The target is a DUF4258 domain-containing protein from Pseudonocardiaceae.

Target sequence: MQVIYSGHAKRRMRQRGITDSDVRACLGNPQLRIVSGESTVYQGGVGSRTLKVMVASDRDTDAMKFVITTVWRGDDDDD

Starting nanobody, numbered sequentially along the chain: QVQLVETGGGLVQAGGSLRLSCAASGNTFGISLIGWFRQAPGKQRELVAAITEDGSTSYADSVKGRFTISRDNTKGSVYLQMNSLKPEDTAVYYCAAFRLLPGGRLDYYWGRGTQVTVSS

Here is the predicted structure of the unmutated complex.
């Protein structure tokens, strides 16, 4: 699974202490997948927390994931 | 609003090359990601190549080594150089741009597409 991060996503990951490994764990074994327009929000367990990952133009069969932003569930997600 | 116009499609022999252009106009500030997508008859639309705001690129496995995405930051144009074309590359190719707006809203902009036909 190939993952690409927007510059915005990279900045938010630094600010929020989210790693590439955290995002890949969420995307590889999601608890929820919610389609909203041209984006999809994945929610998945990472350790004792839940991560939300927003992916642009997601098709379930796509080989490539374009991460627009990511946030821990329960944290402020004002992007 | 962002408007995207694809050009450069056409008919080409297998093994040939084409260069697609995506001209972006309007308010292009803050575009997070621009990608090329394609849809062949009877198939789902698939991502081909993408370039992020920081210049990182990615490719679908089926085109890796043959296609190159690039961006002219001064013009806001994005290009797809397609080499060693195969009949299975035949599709309508779309340019798409994505912007994250304040308040968390995600805006999407799609071009009308350009036909690429690769004959054997």
């Amino acid at each position: 699974m190939q993952v690409i991060y927007s510059g915005h996503a990279k900045r938010r990951m630094r600010q929020r202490g989210i790693t590439d490994s955290d995002v890949r764990a969420c995307l590889g074994n999601p608890q929820l997948r919610i389609v909203s327009g041209e984006s999809t929000v994945y929610q998945g367990g990472v350790g004792s927390r839940t991560l939300k990952v927003m992916v642009a133009s997601d098709r379930d069969t796509d080989a490539m994931k374009f991460v627009i932003t990511t946030v821990w569930r329960g944290d402020d997600d004002d992007d | 609003q962002v408007q995207l116009v694809e050009t450069g499609g056409g008919l080409v022999q297998a093994g040939g090359s084409l260069r697609l252009s995506c001209a972006a106009s309007g308010n292009t500030f803050g575009i997070s990601l621009i990608g090329w997508f394609r849809q062949a008859p009877g198939k789902q639309r698939e991502l081909v190549a993408a370039i992020t705001e920081d210049g990182s690129t990615s490719y679908a496995d089926s085109v890796k080594g043959r296609f190159t995405i690039s961006r002219d930051n001064t013009k806001g144009s994005v290009y797809l150089q397609m080499n060693s074309l195969k009949p299975e590359d035949t599709a309508v190719y779309y340019c798409a741009a994505f912007r994250l707006l304040p308040g968390g809203r995600l805006d999407y902009y799609w071009g009308r597409g350009t036909q690429v036909t690769v004959s054997s």

All structures and binding effects described here were computed, and none was measured.

## Variant 1: L33R

The CDR1 edit L33R was predicted to destabilize the complex. The binder's Leu33 had rested against the target's Phe66, whereas the arginine variant could not be placed reliably on the target. A charged group probably suited this nonpolar contact poorly.

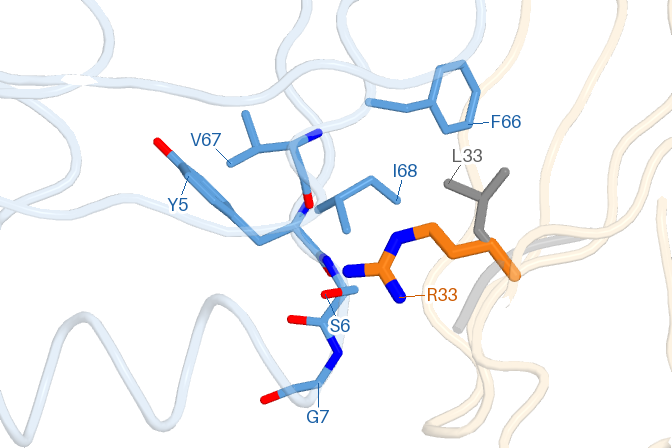
L33R overlaid on the earlier pose near target Phe66 and Ile68, with the old side chain gray, the new one orange and target residues blue. In every panel, a dashed line is a polar contact in that particular model; only those that persist from model to model count as bonds in the text.

## Variant 2: L33K

With L33K, computed binding went down. Lysine also gave up the leucine's contact with target Phe66 and left no dependable pose. Its slimmer tip did not rescue the substitution, suggesting that charge was a common problem.

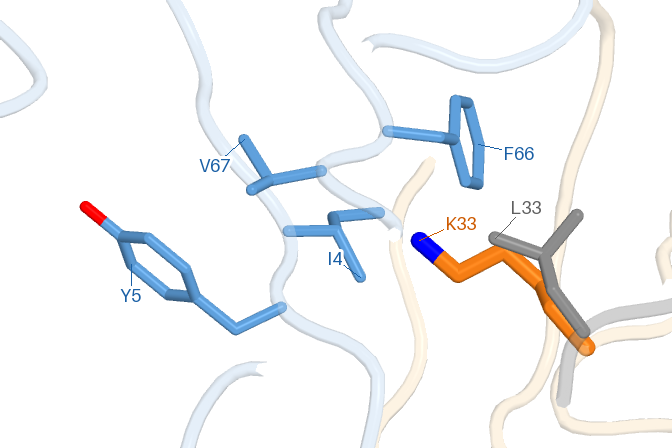
L33K overlaid on the earlier pose near target Tyr5 and Phe66.

## Variant 3: T52K

T52K, in CDR2, was expected to make a weaker binder. The compact threonine had lain against the target's Ser6, but with lysine the binding arrangement became uncertain. The long, positive side chain may have fitted badly so near the target's Lys10.

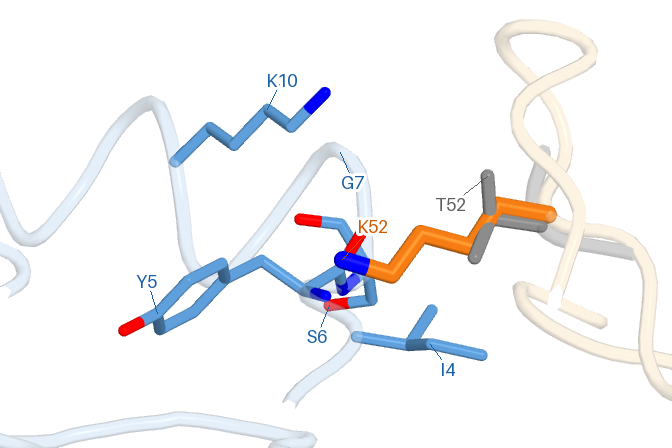
T52K overlaid on the earlier pose near target Ser6, Gly7 and Lys10.

## Variant 4: A50I, L100F and L106G

Together, A50I, L100F and L106G decreased predicted affinity. The binder's Ala50 had touched target Phe66, and its two CDR3 leucines had shared target Ile68, with Leu100 also reaching His8 and Asp79. No convincing pose remained. Crowding at positions 50 or 100, or the missing side chain at 106, could have been responsible.

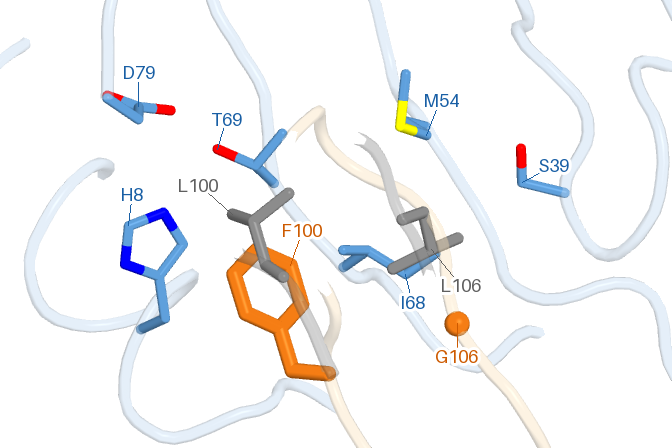
L100F and L106G with target His8, Met54 and Ile68.

## Variant 5: S58R, F98I and Y108H

The combination of S58R, F98I and Y108H left computed binding essentially unchanged. In a shifted pose, binder Arg58 kept the serine's contacts with target Ile4 and Met64 and hydrogen-bonded to the Val3 backbone, but approached the positive Arg24. Binder residue 98 moved from target Ala56 to Phe66. The binder's His108 hydrogen-bonded to target Glu38, replacing the tyrosine's backbone bonds to Glu38 and Ser39. Gains and losses may have cancelled, and the starting design was retained.

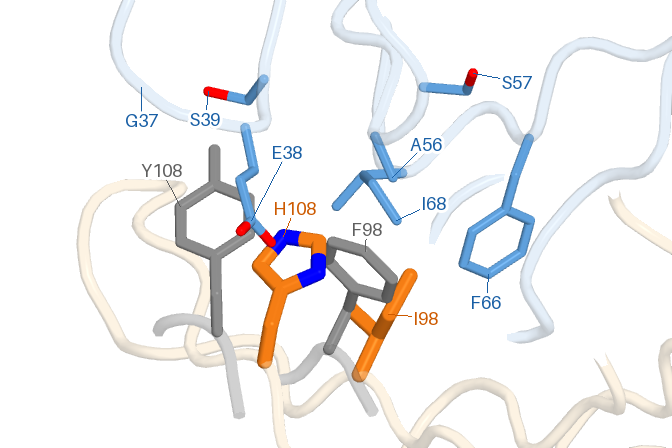
Y108H and F98I with target Glu38, Ser39, Ala56 and Phe66.

## Variant 6: S58W

Predicted affinity fell with S58W. The binder's serine had sat against target Ile4 and Met64, while tryptophan yielded no trustworthy pose. Because the flexible arginine had been accommodated in the previous combination, the difficulty may have been the broad, rigid ring.

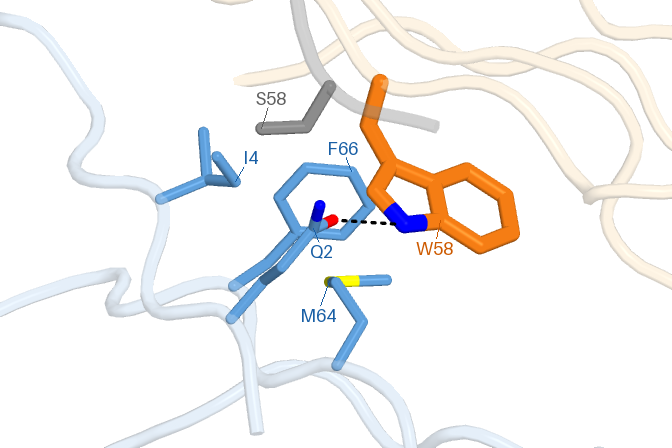
S58W with target Ile4, Met64 and Phe66.

## Variant 7: E53D

The CDR2 edit E53D was predicted to stabilize the complex, and this variant became the best design so far. The glutamate had touched target Gly7, hydrogen-bonded to the His8 backbone and formed a salt bridge with Arg11. The shorter aspartate showed only a hydrogen bond to the Gly7 backbone. Elsewhere, the target's Glu38 gained a salt bridge with binder Arg45 and a hydrogen bond with binder Trp110. The local contacts alone did not explain the gain, which may have reflected better seating of the whole binder.

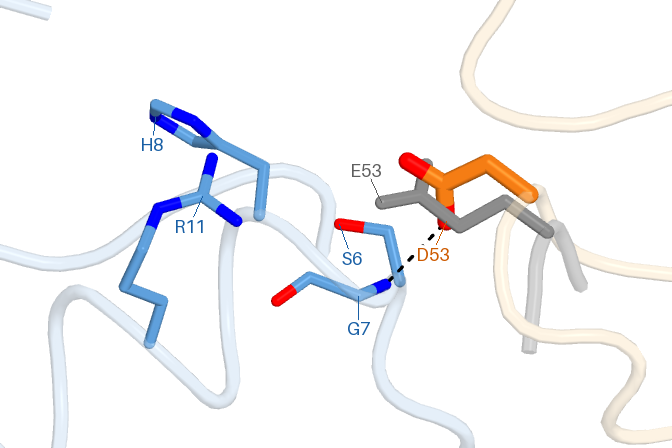
E53D with target Gly7, His8 and Arg11.

## Variant 8: F98K

When F98K was added to the E53D design, computed binding dropped. The CDR3 phenylalanine had covered target Ala56 and Ser57. Lysine found a salt bridge with target Asp58, but the pose moved, binder Phe37 left target Ser57, and both new bonds to target Glu38 disappeared. An ion pair apparently could not repay those losses.

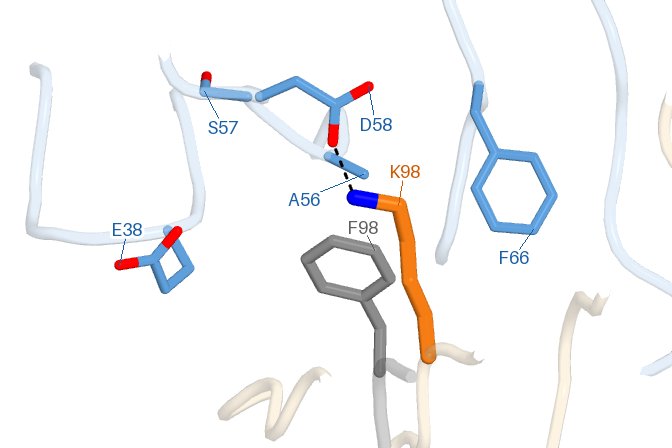
F98K with target Ala56, Ser57 and Asp58.

## Variant 9: L33F

L33F made little difference to predicted affinity and was not kept. Phenylalanine preserved the leucine's contact with target Phe66 and extended to Ala56 and Ile68. Its tolerance, unlike that of arginine or lysine, pointed to a preference for nonpolar side chains, with no evident reward for extra size.

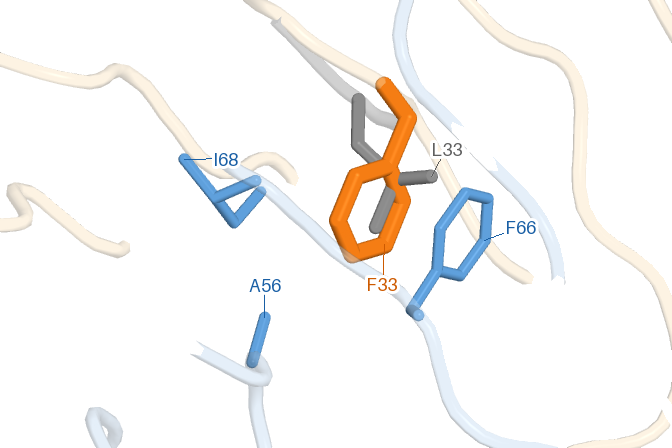
L33F with target Ala56, Phe66 and Ile68.

## Variant 10: Y108K

Computed binding held steady with Y108K, which was set aside. The CDR3 tyrosine had leaned on target Glu38, whereas lysine hydrogen-bonded to the target's Ser57 backbone in an altered pose. Binder Phe37 lost its contact with that serine. Binder Arg45 lost its salt bridge to target Glu38 but also escaped the like charge of target Arg59, perhaps balancing the exchange.

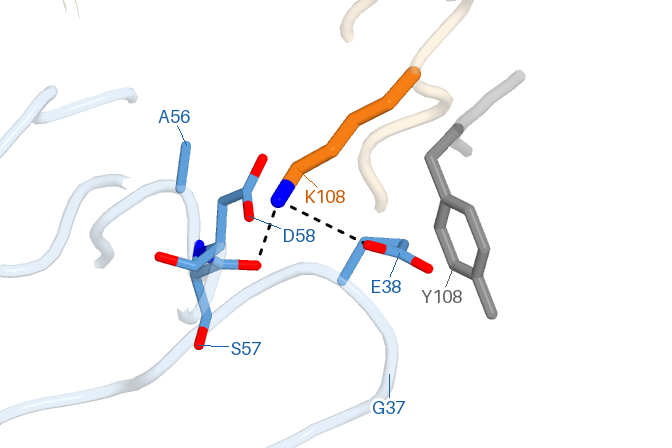
Y108K with target Glu38, Ser57 and Asp58.

## Variant 11: L100Y

The L100Y variant was expected to bind about as well as the best design so far, which stayed in place. Tyrosine retained the leucine's contacts with target His8, Ile68 and Thr69 and added Met54 and Asp79. The site accepted a ring, but the broader contact brought no clear benefit.

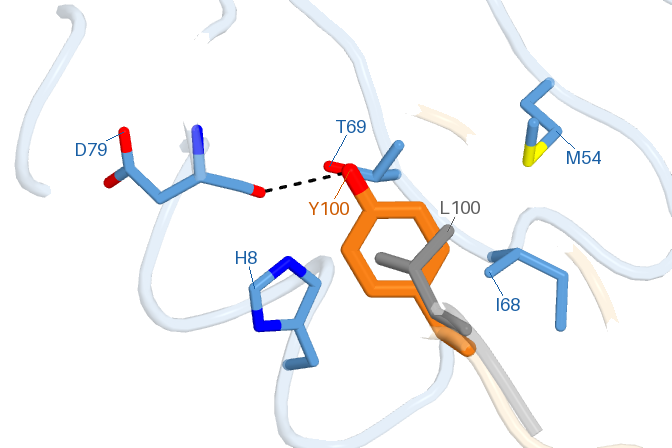
L100Y with target His8, Met54, Ile68, Thr69 and Asp79.

## Variant 12: G104F

With G104F, in CDR3, predicted affinity increased greatly. Glycine had only grazed target Met54 and Asp79. Phenylalanine lay across the target's Val41, Lys52, Met54, Thr69, Thr70 and Val71, probably burying a largely nonpolar strand surface that had gone unused.

Smaller adjustments accompanied it: binder Ser32 reached target Ile68 and binder Asp53 bonded to the target's His8 backbone, while binder Ser56 lost a hydrogen bond to target Lys10. G104F was carried forward with E53D.

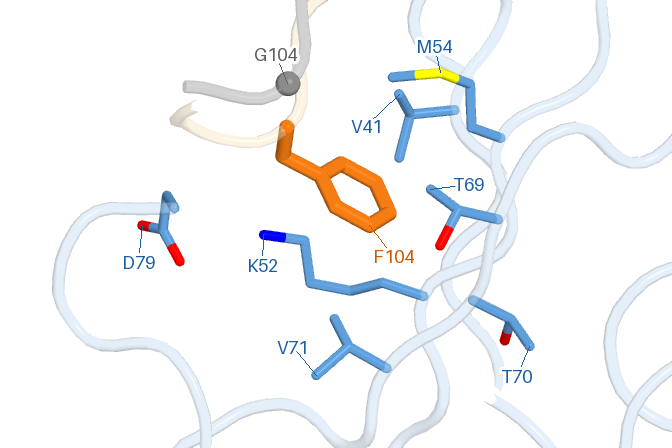
G104F with target Val41, Lys52, Met54, Thr69 and Val71.

## Variant 13: L100F, F104I and L106Y

Combining L100F, F104I and L106Y sent computed binding sharply down. The pose shifted, and binder Ile104 made no lasting contact with the target. Binder Phe100 lost target Met54 and Thr69, while binder Tyr106 gained a hydrogen bond to target Ser39 but lost Ala56 and Ile68. Removing the ring at 104 was a plausible cause, given the previous variant, although the three edits were not separated.

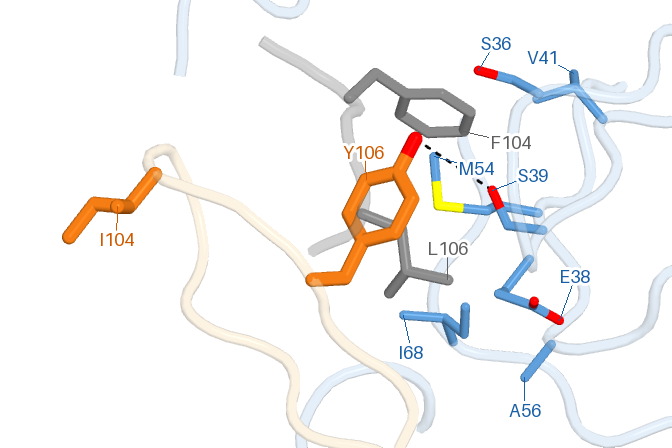
L106Y and F104I with target Ser39, Val41, Met54 and Ile68.

## Variant 14: Y59F

Y59F had no appreciable effect on predicted affinity and was not adopted. Either ring at this CDR2 position merely brushed the target's Met64, so the hydroxyl probably mattered little. A few contacts changed elsewhere, including a restored hydrogen bond from binder Ser56 to target Lys10, without net advantage.

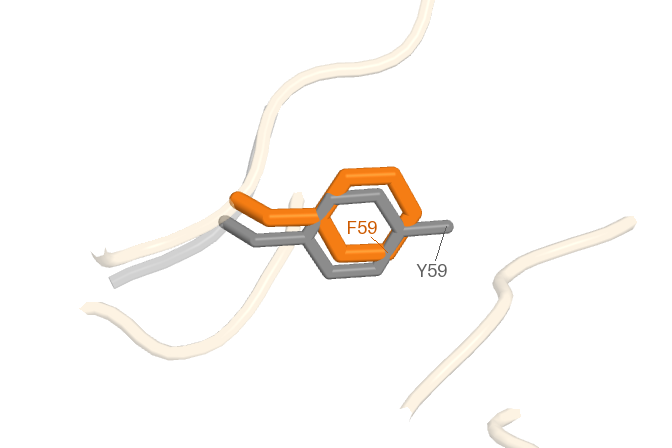
Y59F, with no target residue near enough to be drawn.

## Variant 15: S32Y, F98W and Y108E

The variant carrying S32Y, F98W and Y108E was expected to be a stronger binder and became the best design so far. In CDR1, Tyr32 kept the serine's contact with target Ile68 and both touched and hydrogen-bonded to His8. Binder Trp98 still covered target Ala56 and Ser57, giving up Glu38 but adding a hydrogen bond to Ser39. Binder Glu108 exchanged the tyrosine's packing against target Gly37 and Glu38 for a bond to the Glu38 backbone.

Rings that could both pack and hydrogen-bond may have outweighed a few lost CDR3 contacts, but no edit could be credited individually.

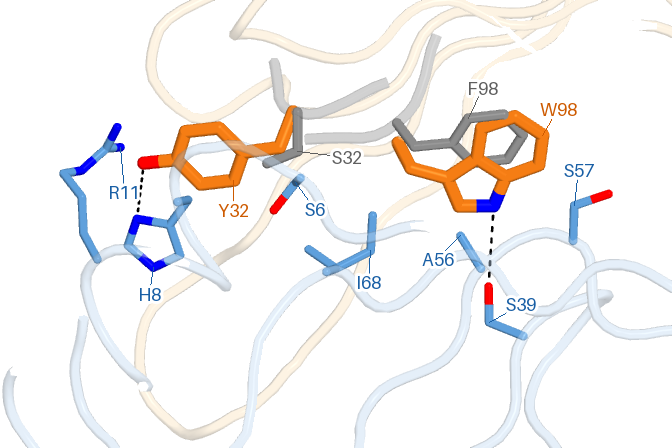
F98W and S32Y with target His8, Ser39, Ala56, Ser57 and Ile68.

## Variant 16: G30S, Y32L and L33A

The CDR1 edits G30S, Y32L and L33A were predicted to destabilize the complex severely. Binder residue 30 had no persistent target contact before or after. Binder Leu32 still touched target His8 but lacked the tyrosine's hydrogen bond, and binder Ala33 still touched target Phe66. Both lost target Ile68, and binder Trp98 lost its bond to target Ser39. Thinner nonpolar coverage probably contributed, though removing glycine could also have altered the loop.

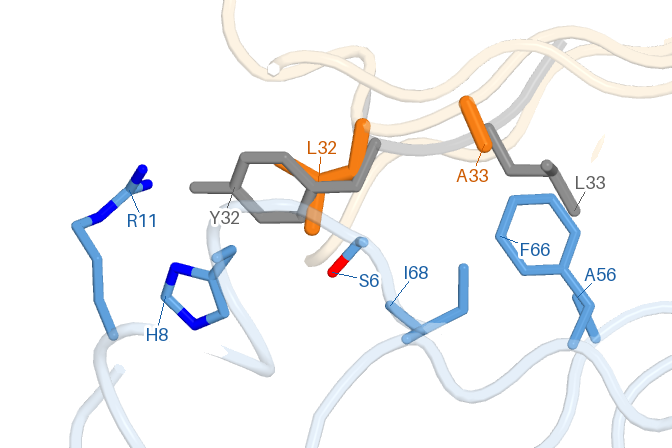
Y32L and L33A with target His8, Phe66 and Ile68.

## What the predictions favor

The best design overall was variant 15, which carried S32Y, E53D, F98W, G104F and Y108E. Its interface was modelled with confidence, and its predicted affinity was far above that of the starting design.

Final sequence: QVQLVETGGGLVQAGGSLRLSCAASGNTFGIYLIGWFRQAPGKQRELVAAITDDGSTSYADSVKGRFTISRDNTKGSVYLQMNSLKPEDTAVYYCAAWRLLPGFRLDEYWGRGTQVTVSS

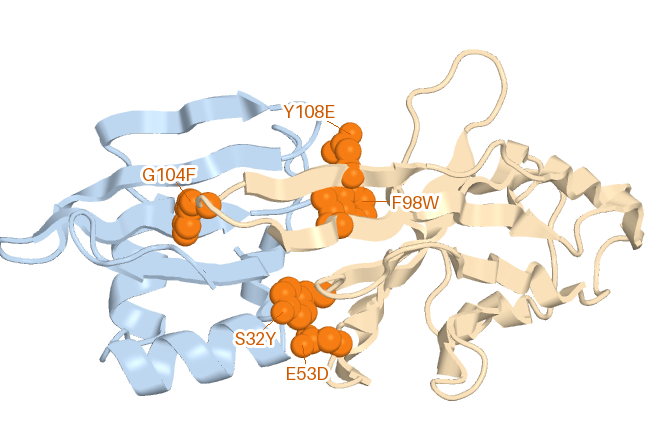
The final complex, with the target pale blue, the binder pale orange and the side chains changed from the start as orange spheres.

The predictions chiefly favored nonpolar coverage of the target's strands. The clearest gain came from phenylalanine at binder position 104, over target Val41, Met54, Thr69 and Val71. Binder Leu100 and Leu106 shared target Met54, while binder Leu33, Leu47 and Ala50 gathered around target Phe66. Larger rings at 33 or 100, tried alone, added nothing.

Polar groups complemented this core. Binder Asp53 bonded to the target's Gly7 and His8 backbone and, in the final model, paired with Arg11, while binder Asp54 paired with target Lys10 and binder Arg45 with target Glu38. Tyrosine at 32 and tryptophan at 98 combined packing with hydrogen bonds and were favored as a set with Glu108. Positions 59 and 108 appeared more tolerant.

The computed results argued against positive side chains at binder positions 33, 52 and 98, and against tryptophan at 58. Less directly, they discouraged combinations that removed the ring at 104 or shrank the side chains at 32 and 33.